Designing a minibinder for a tail fiber assembly protein

The target, a tail fiber assembly protein from Enterobacterales or one domain of it: MKEEEISHELELDLEQEEHELRYFIITNESNYVDAMLVAFTQDDADKCIERALVELSRDVFESIGQDSQYIDSKVVQGPPRSVPLTPGTVKAIISSKMADASVKIQTLQDIADFDEATDKEKTALIDWRKYRIALSRIDIKTAPDIDWPEVPENT

The starting binder: MRRISARELLEVLRELLEEYLEKVVEIFPDAEGDESVKVEVSDGYVTIILRRRRRGKSRNRRKGGIAIIIFVPPAMAEILRALLRALSQ

In silico complex, binder last:
């Protein structure tokens, strides 16, 4: 056995602390993987086990993508899917787009207020205002089939 | 709101991602002091890393935590990036 000083003991402590990561998943009602979890210590893994999460080996876990399903205790590649837009998600997107449009409108209005707006800037002001109005009229209950207004060209 | 607790950050993320996080939030510990949260956003998923920072002065401190990867629509990823940038300012 090689005699080592304090630094060897420190390396062994770190290796013991990090010796085992454990990997878990959560699936939806169509068996697609919705979330992947890595527990850093046994105490963290115990929380996942208490909630009956499915545990996987590292190799299987690392193979998971958006279209992966867990069927018959195996991870398989399922049919292609997209994560659908929900009304809550649509509402968040609209709020973000409204804020962006409002910033652009205010900037263009400031330029126009000083009689410094070019013809292109005057057109942009109109286009951004129409865009903001269209956003305000979106019915989020039509998700995921939202008809998004076209973003004006000078972004 | 430039310095918020890990619990407060998780609550904000929960409100924005509720449909995608409901099954996962039960694993997050209720707020404990000194937890740190890191969020990384990619085009189709979000990674949330929750780690204990320090538990004292002992050289035997244990590092604990969990990393959670959640698939989200790309449009939501854009919103999350903007939100995180604003919070880090």
């Amino acid at each position: 056995m090689k005699e080592e000083e304090i630094s060897h003991e420190l390396e062994l402590d770190l290796e013991q602390e990090e010796h085992e990561l454990r990997y878990f998943i959560i699936t939806n009602e169509s068996n697609y993987v919705d979330a992947m979890l890595v527990a850093f210590t046994q105490d963290d893994a115990d929380k996942c086990i208490e909630r009956a999460l499915v545990e996987l080996s590292r190799d299987v876990f690392e193979s998971i993508g958006q279209d992966s399903q867990y069927i018959d205790s195996k991870v398989v590649q399922g049919p292609p899917r997209s994560v659908p837009l929900t009304p809550g998600t649509v509402k968040a997107i609209i709020s973000s787009k409204m804020a962006d449009a409002s910033v652009k409108i205010q900037t263009l209005q400031d330029i126009a207020d000083f009689d410094e707006a070019t013809d292109k800037e005057k057109t942009a002001l109109i286009d951004w205002r129409k865009y903001r109005i269209a956003l305000s009229r979106i019915d989020i209950k039509t998700a995921p089939d939202i008809d998004w207004p076209e973003v004006p060209e000078n972004t | 709101m430039r310095r918020i607790s890990a619990r407060e950050l998780l609550e904000v993320l929960r409100e924005l991602l509720e449909e995608y996080l409901e099954k996962v939030v039960e694993i997050f510990p209720d707020a404990e002091g000194d937890e740190s949260v890191k969020v990384e956003v990619s085009d189709g998923y979000v990674t949330i890393i929750l780690r204990r920072r320090r538990r004292g002065k002992s050289r035997n401190r244990r590092k604990g935590g969990i990393a959670i990867i959640i698939f989200v629509p790309p449009a939501m990823a854009e919103i999350l990036r903007a939100l995180l940038r604003a919070l880090s300012q």

Every structure and outcome here is a computer model's view of the interface, not a laboratory measurement.

Is V72A good or bad for predicted binding? Bad. The binder's loop residue Val72 only grazes target Val83, and alanine makes no steady contact. Binder Tyr20 also loses its hold on target Val83 and Pro84, so the valine may help position its neighbors. The starting design remains the running best.

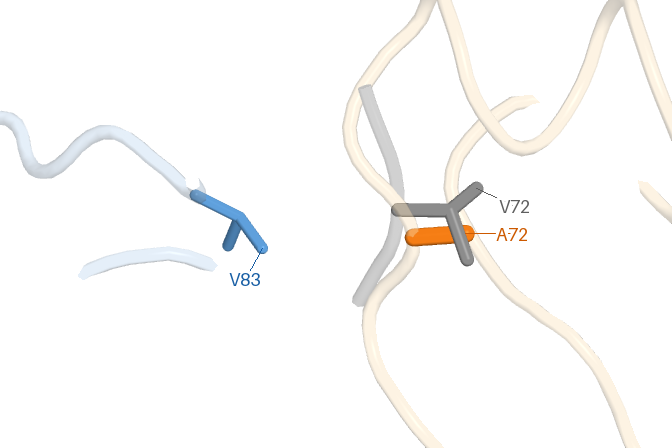
V72A beside target Val83, with the old side chain gray, the new one orange and target residues blue. Dashes in these pictures mark polar contacts in a single prediction; the text counts only contacts that most of the models share.

Suppose Y20W were present. Would the binder be predicted to bind more poorly? No, about as well as before. In the binder's first helix, Tyr20 rests on target Val83 and hydrogen-bonds to the backbone of Pro84. Tryptophan lies against target Asp34 and Ala35 instead, apparently an even trade, and is not kept.

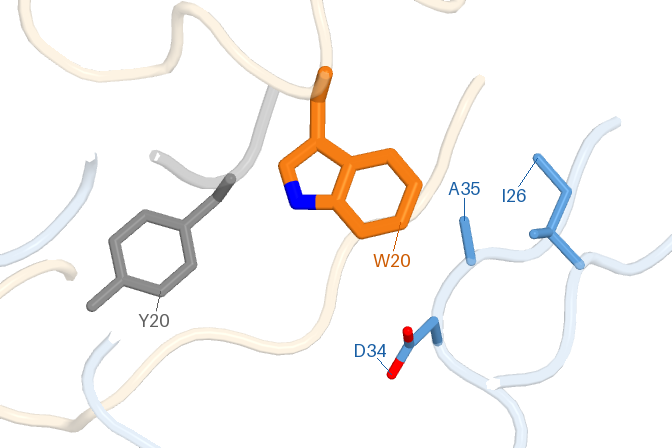
Y20W with target Ile26, Asp34 and Ala35, the old binder overlaid on the new pose.

Would the E26M+A67L+I69F+F71M variant be expected to bind less well than the running best? Yes, less well. Binder positions 67, 69 and 71, in the third strand, keep their backbone hydrogen bonds to the target, but the pose moves. Phe71 nestles among target Val33, Met36, Ile64, Gly65 and Gln66, whereas methionine reaches only Asp34 and Gln66. Losing the ring may matter, though no swap is tested alone.

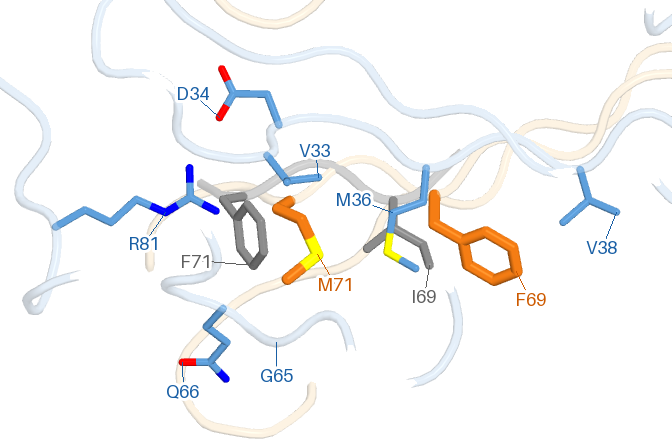
F71M and I69F with target Val33, Asp34, Met36, Val38, Gly65, Gln66 and Arg81.

Is predicted binding lost with I66L? No, it's gained. In the binder's third strand, Ile66 touches target Leu37, while leucine reaches Ala39. Binder Ile27 picks up the Leu37 contact, and binder Tyr20 gains target Thr89. Moving the side chain's branch farther from the backbone seems to let these nonpolar surfaces fit more closely. This variant becomes the running best.

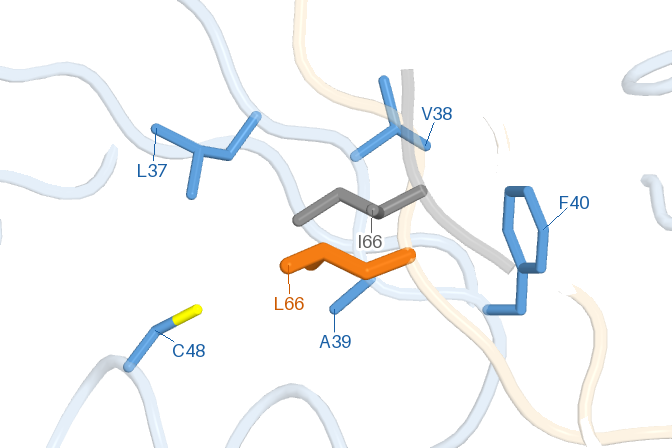
I66L with target Leu37, Val38, Ala39, Phe40 and Cys48.

In the model, does E19D+R62W+L66I+A67G tighten or loosen the complex? Neither, to any clear degree. Binder Asp19 retains glutamate's hydrogen bond to target Thr86 and adds one to the Gly88 backbone. Trp62 gives up arginine's bond to target Glu17, Ile66 returns to target Leu37, and Gly67 keeps only its backbone bond to target Val38. Gains may offset losses, and nothing carries forward.

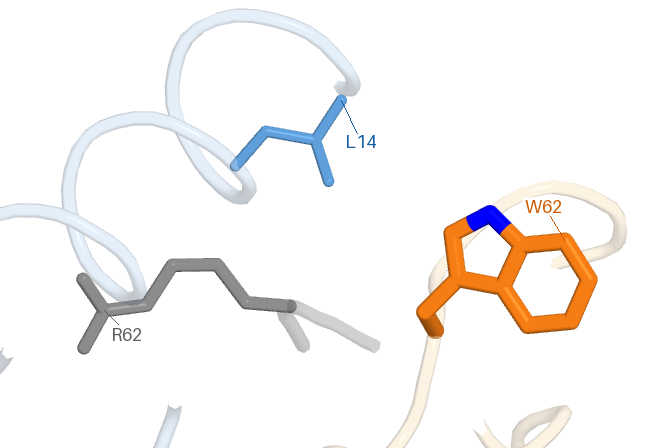
R62W near target Leu14, the old binder overlaid on the new pose.

Does Y20L+G65V+A67I+I79A help or hurt predicted binding? It hurts. The pose changes, and binder Leu20 sits on target Ile26, Asp34 and Ala35, away from tyrosine's partners Val83, Thr86 and Thr89. The binder's third strand stays paired, but Val65 lacks glycine's backbone bond to target Asp44. Ala79 trades target Ala92 for Ile93. The blame cannot be assigned to one swap.

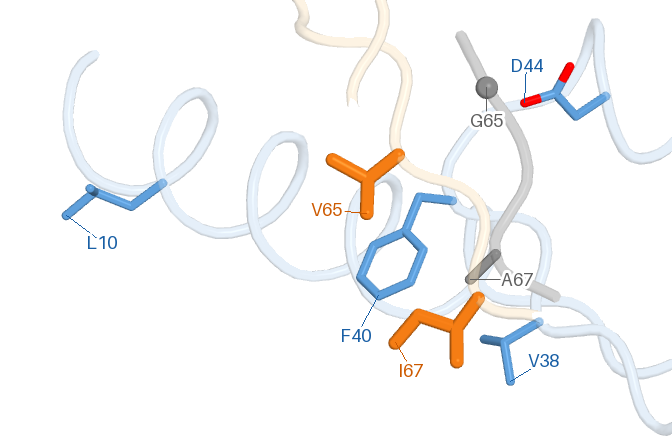
A67I and G65V with target Leu10, Val38, Phe40 and Asp44.

With K23L in place, would the modelled binder be a poorer one? No, about as good as before. Lys23, in the binder's second helix, leans on target Ile26 and hydrogen-bonds to the Thr27 backbone. Leucine cannot make that bond, but keeps Ile26 and adds target Arg51, which may compensate. Lysine stays.

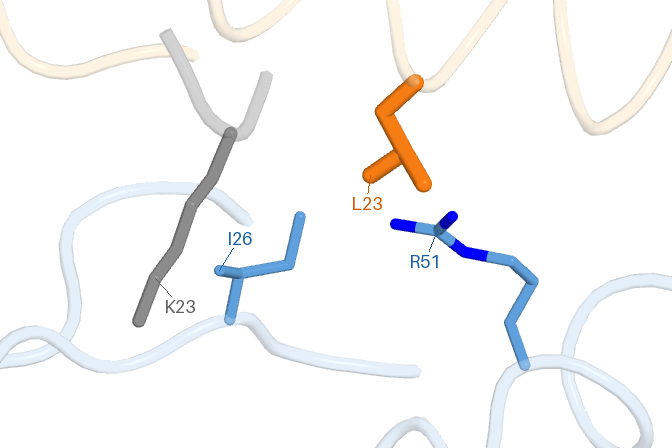
K23L with target Ile26 and Arg51, the old binder overlaid on the new pose.

Is the A75I variant predicted to bind less well than the running best? No, about as well. Position 75, in the binder's third helix, touches target Ile93 as either alanine or isoleucine. The extra bulk finds no new partner, which may explain the lack of gain, and the swap is dropped.

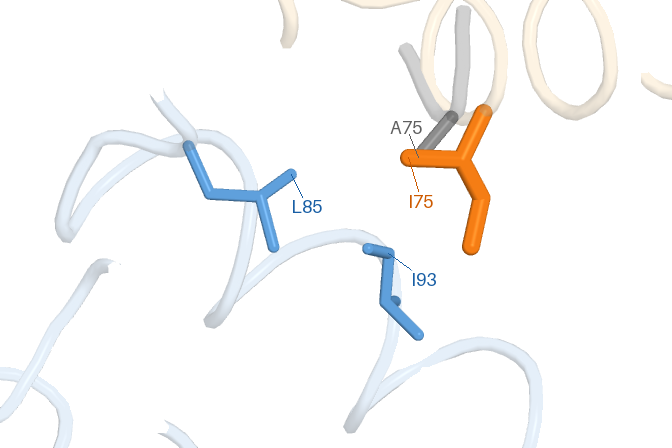
A75I with target Leu85 and Ile93, the old binder overlaid on the new pose.

Does A67P cost predicted binding? Yes, binding declines sharply, and the model cannot place the binder with confidence. Binder Ala67 pairs backbone to backbone with target Val38 and touches Val38 and Phe40. Proline has no amide hydrogen to donate and fits poorly within a strand, so it probably disrupts the pairing between the proteins.

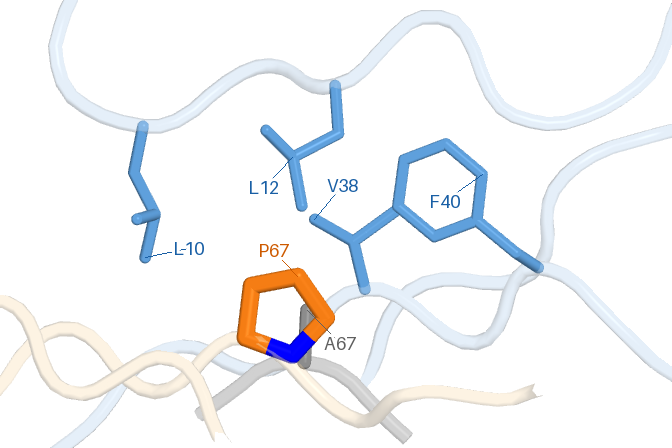
A67P with target Leu10, Leu12, Val38 and Phe40.

Does Y20L+Y45L+R62V+I69N tighten or loosen the computed complex? It loosens it, and the pose is displaced. Binder Asn69 keeps the backbone bond to target Met36 but loses isoleucine's nonpolar contact with Leu10 and Met36. Binder Leu20 moves to target Asp34, and Val62 trades target Glu17 for Leu14. A polar side chain seems ill suited to the patch around position 69, though the other swaps may contribute.

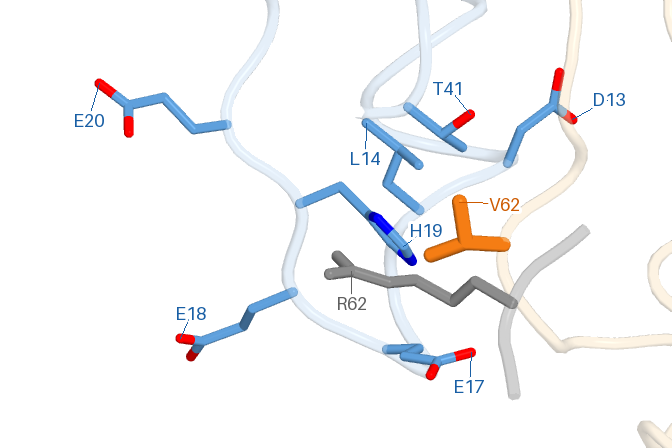
R62V with target Asp13, Leu14, Glu17, Glu18, His19, Glu20 and Thr41.

Is I27W+I49Y+G65W+P73K good or bad for modelled binding? Very bad. Binder Trp27 leaves target Leu37 and Arg51 for Ile26, and Tyr49 loses isoleucine's contact with target Leu10 and Phe40. Binder Trp65 drops the backbone bond to target Asp44, and Lys73 only brushes target Val83. Together, the larger side chains may crowd the binder into its altered pose.

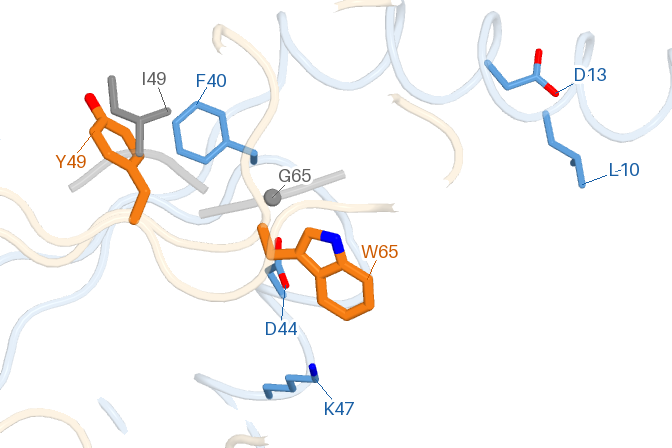
G65W and I49Y with target Leu10, Asp13, Phe40, Asp44 and Lys47.

Suppose the binder carried E26L+F71L+P73L+E78Y. Would it be a poorer binder in the prediction? Yes, a poorer one. Binder Leu26 and Leu73 preserve the old contacts, and Tyr78 adds target Ile93 and Ser96. Binder Leu71, however, misses target Val33, Ile64 and Gly65, all of which phenylalanine reaches. That pocket may need the broad ring, although this swap is not isolated.

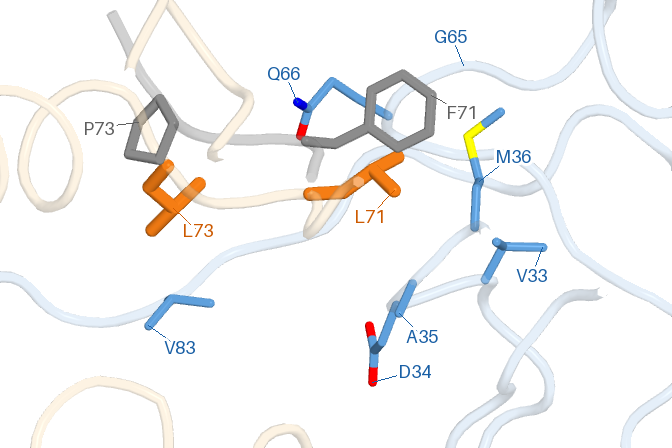
F71L and P73L with target Val33, Asp34, Ala35, Met36, Gly65, Gln66 and Val83.

Would the I49H variant be expected to fall short of the running best in binding? Yes, it would. Ile49, in the binder's second strand, lies against target Leu10 and Phe40, while histidine finds no lasting contact. Tyrosine fails to engage here too, suggesting that this greasy patch prefers an aliphatic side chain to a ring bearing polar atoms.

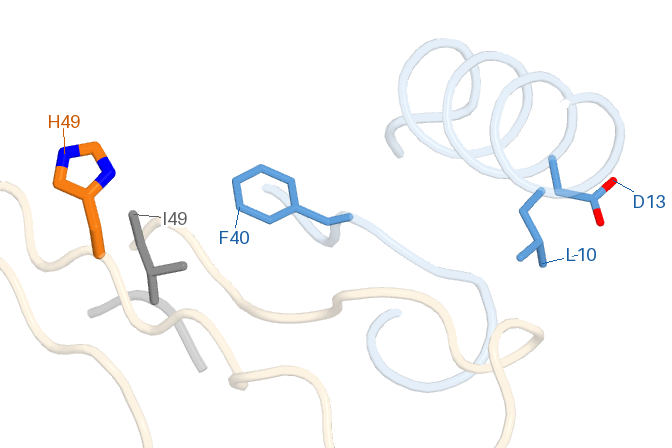
I49H with target Leu10, Asp13 and Phe40.

Is computed binding lost with E19N+E40N+L66F+I79S? No, it's roughly preserved. Binder Asn19 loses the hydrogen bond to target Thr86, and Ser79 loses isoleucine's contact with target Ala92. Meanwhile, binder Asn40 removes a negative charge near target Glu9, and Phe66 spreads across target Ala39, Asp44 and Cys48. These effects may cancel, and the running best is unchanged.

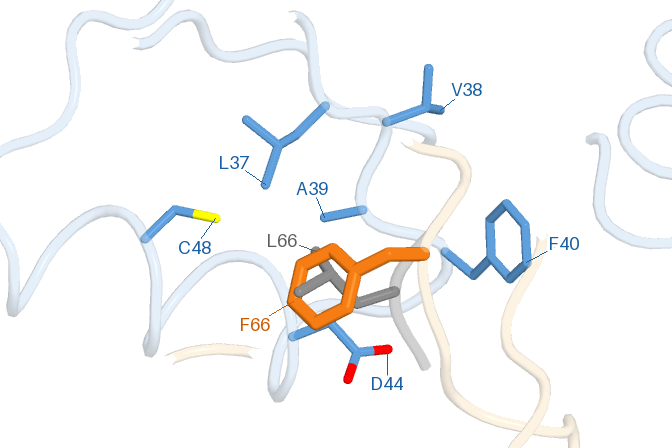
L66F with target Leu37, Val38, Ala39, Phe40, Asp44 and Cys48.

In the model, is the complex tighter or looser with Y20L+Y45R+F71P+P73S? Looser, with a changed pose. Binder Pro71 loses the backbone bond to target Asp34 and only skims the pocket that phenylalanine fills, while Leu20 and Ser73 both leave target Val83. Binder Arg45 gains target Met36 and a bond to the Ile64 backbone, apparently too little to compensate.

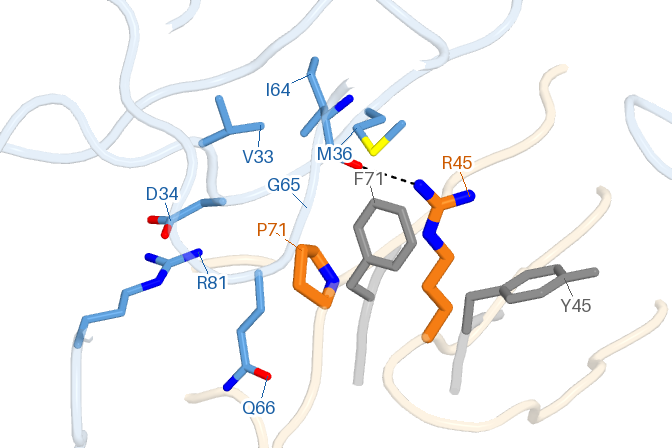
F71P and Y45R with target Val33, Asp34, Met36, Ile64, Gly65, Gln66 and Arg81.

Is K23Y good or bad for predicted binding? Neither. Tyrosine in the binder's second helix gives up lysine's contacts with target Ile26 and Thr27 and forms no stable replacements. Since leucine is also tolerated, position 23 probably contributes little. The swap is not kept.

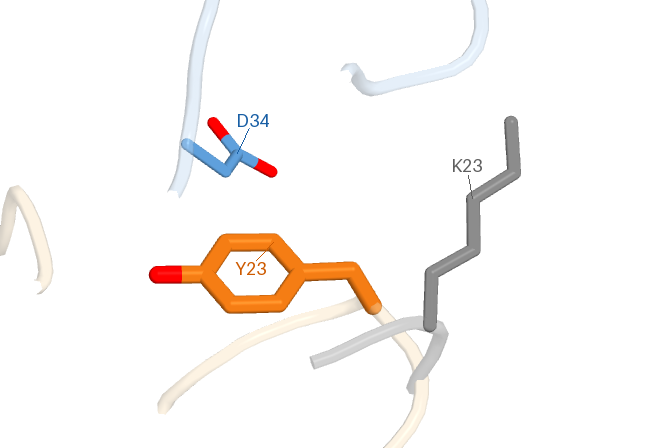
K23Y near target Asp34, the old binder overlaid on the new pose.

If E15D+K63I+G64L+A67L were present, would the modelled binder become a poorer one? No, a better one. In the binder's third strand, Lys63 and Gly64 hardly engage the target. In the adjusted pose, Ile63 rests on target Asp13, and Leu64 covers target Leu10 and Phe40. Binder Leu67 stays paired with target Val38, and Asp15, like the glutamate before it, has no steady partner. The added nonpolar contact plausibly outweighs lost hydrogen bonds to target Thr86 and Thr89, though no single swap can be credited. All four enter the running best.

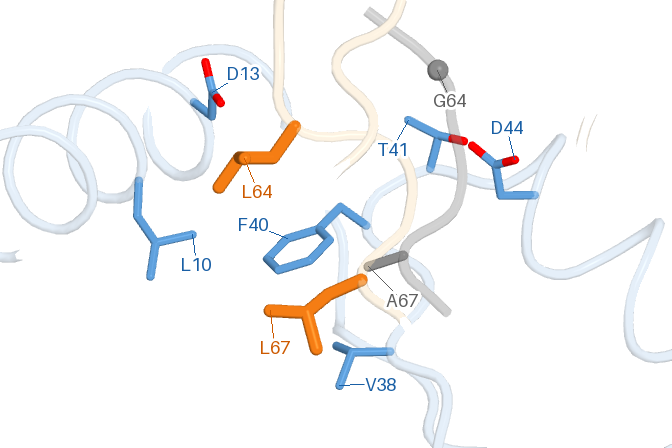
A67L and G64L with target Leu10, Asp13, Val38, Phe40, Thr41 and Asp44.

Would the A31H variant be predicted to bind less well than the running best? Yes, less well. Neither alanine nor histidine at this binder loop position makes steady contact with the target. Elsewhere, binder Val24 loses target Ala35 while Ile27 regains target Leu37, but the contacts do not explain the decline. Alanine stays.

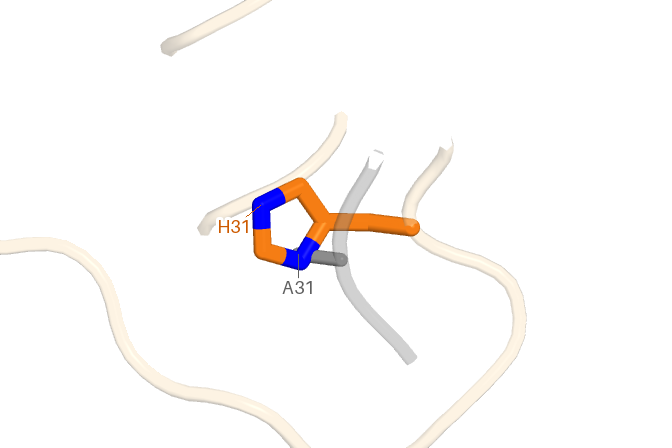
A31H, with no target residue close enough to draw and the old binder overlaid on the new pose.

The best design overall carries E15D+K63I+G64L+I66L+A67L and is predicted to bind better than the start, with a confidently modelled interface: MRRISARELLEVLRDLLEEYLEKVVEIFPDAEGDESVKVEVSDGYVTIILRRRRRGKSRNRRILGLLIIIFVPPAMAEILRALLRALSQ

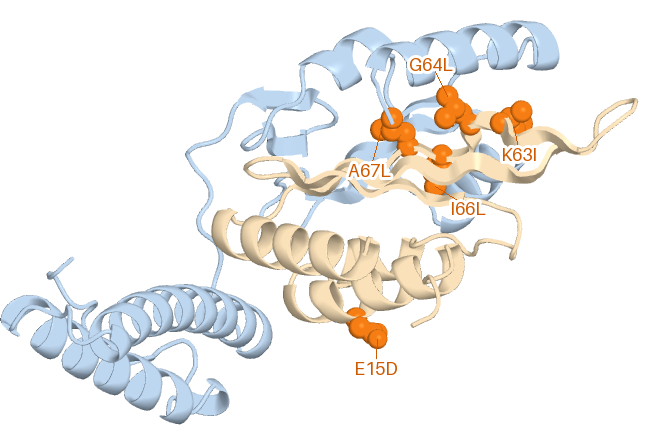
The whole final complex, with the target pale blue, the binder pale orange and side chains that differ from the start as orange spheres.

The predictions favor a binder that lays a strand along the target's own, with binder positions 65, 67, 69 and 71 hydrogen-bonded to the backbone of target Phe40, Val38, Met36 and Asp34. They favor mostly nonpolar side chains around that pairing: isoleucine at 49, leucine at 66 over target Ala39 and, as a group, Ile63, Leu64 and Leu67 over target Asp13, Leu10, Phe40 and Val38. Binder Val72 is also worth keeping despite its slight contact.

On the weaker evidence of combined swaps, the model prefers glycine at binder position 65, isoleucine at 69, phenylalanine at 71 for the pocket around target Val33 and Ile64, and an aromatic ring at 20. Binder positions 23 and 75 are forgiving. The changes to avoid are proline in the pairing strand, polar groups facing target Leu10 and Phe40, and histidine at binder position 31.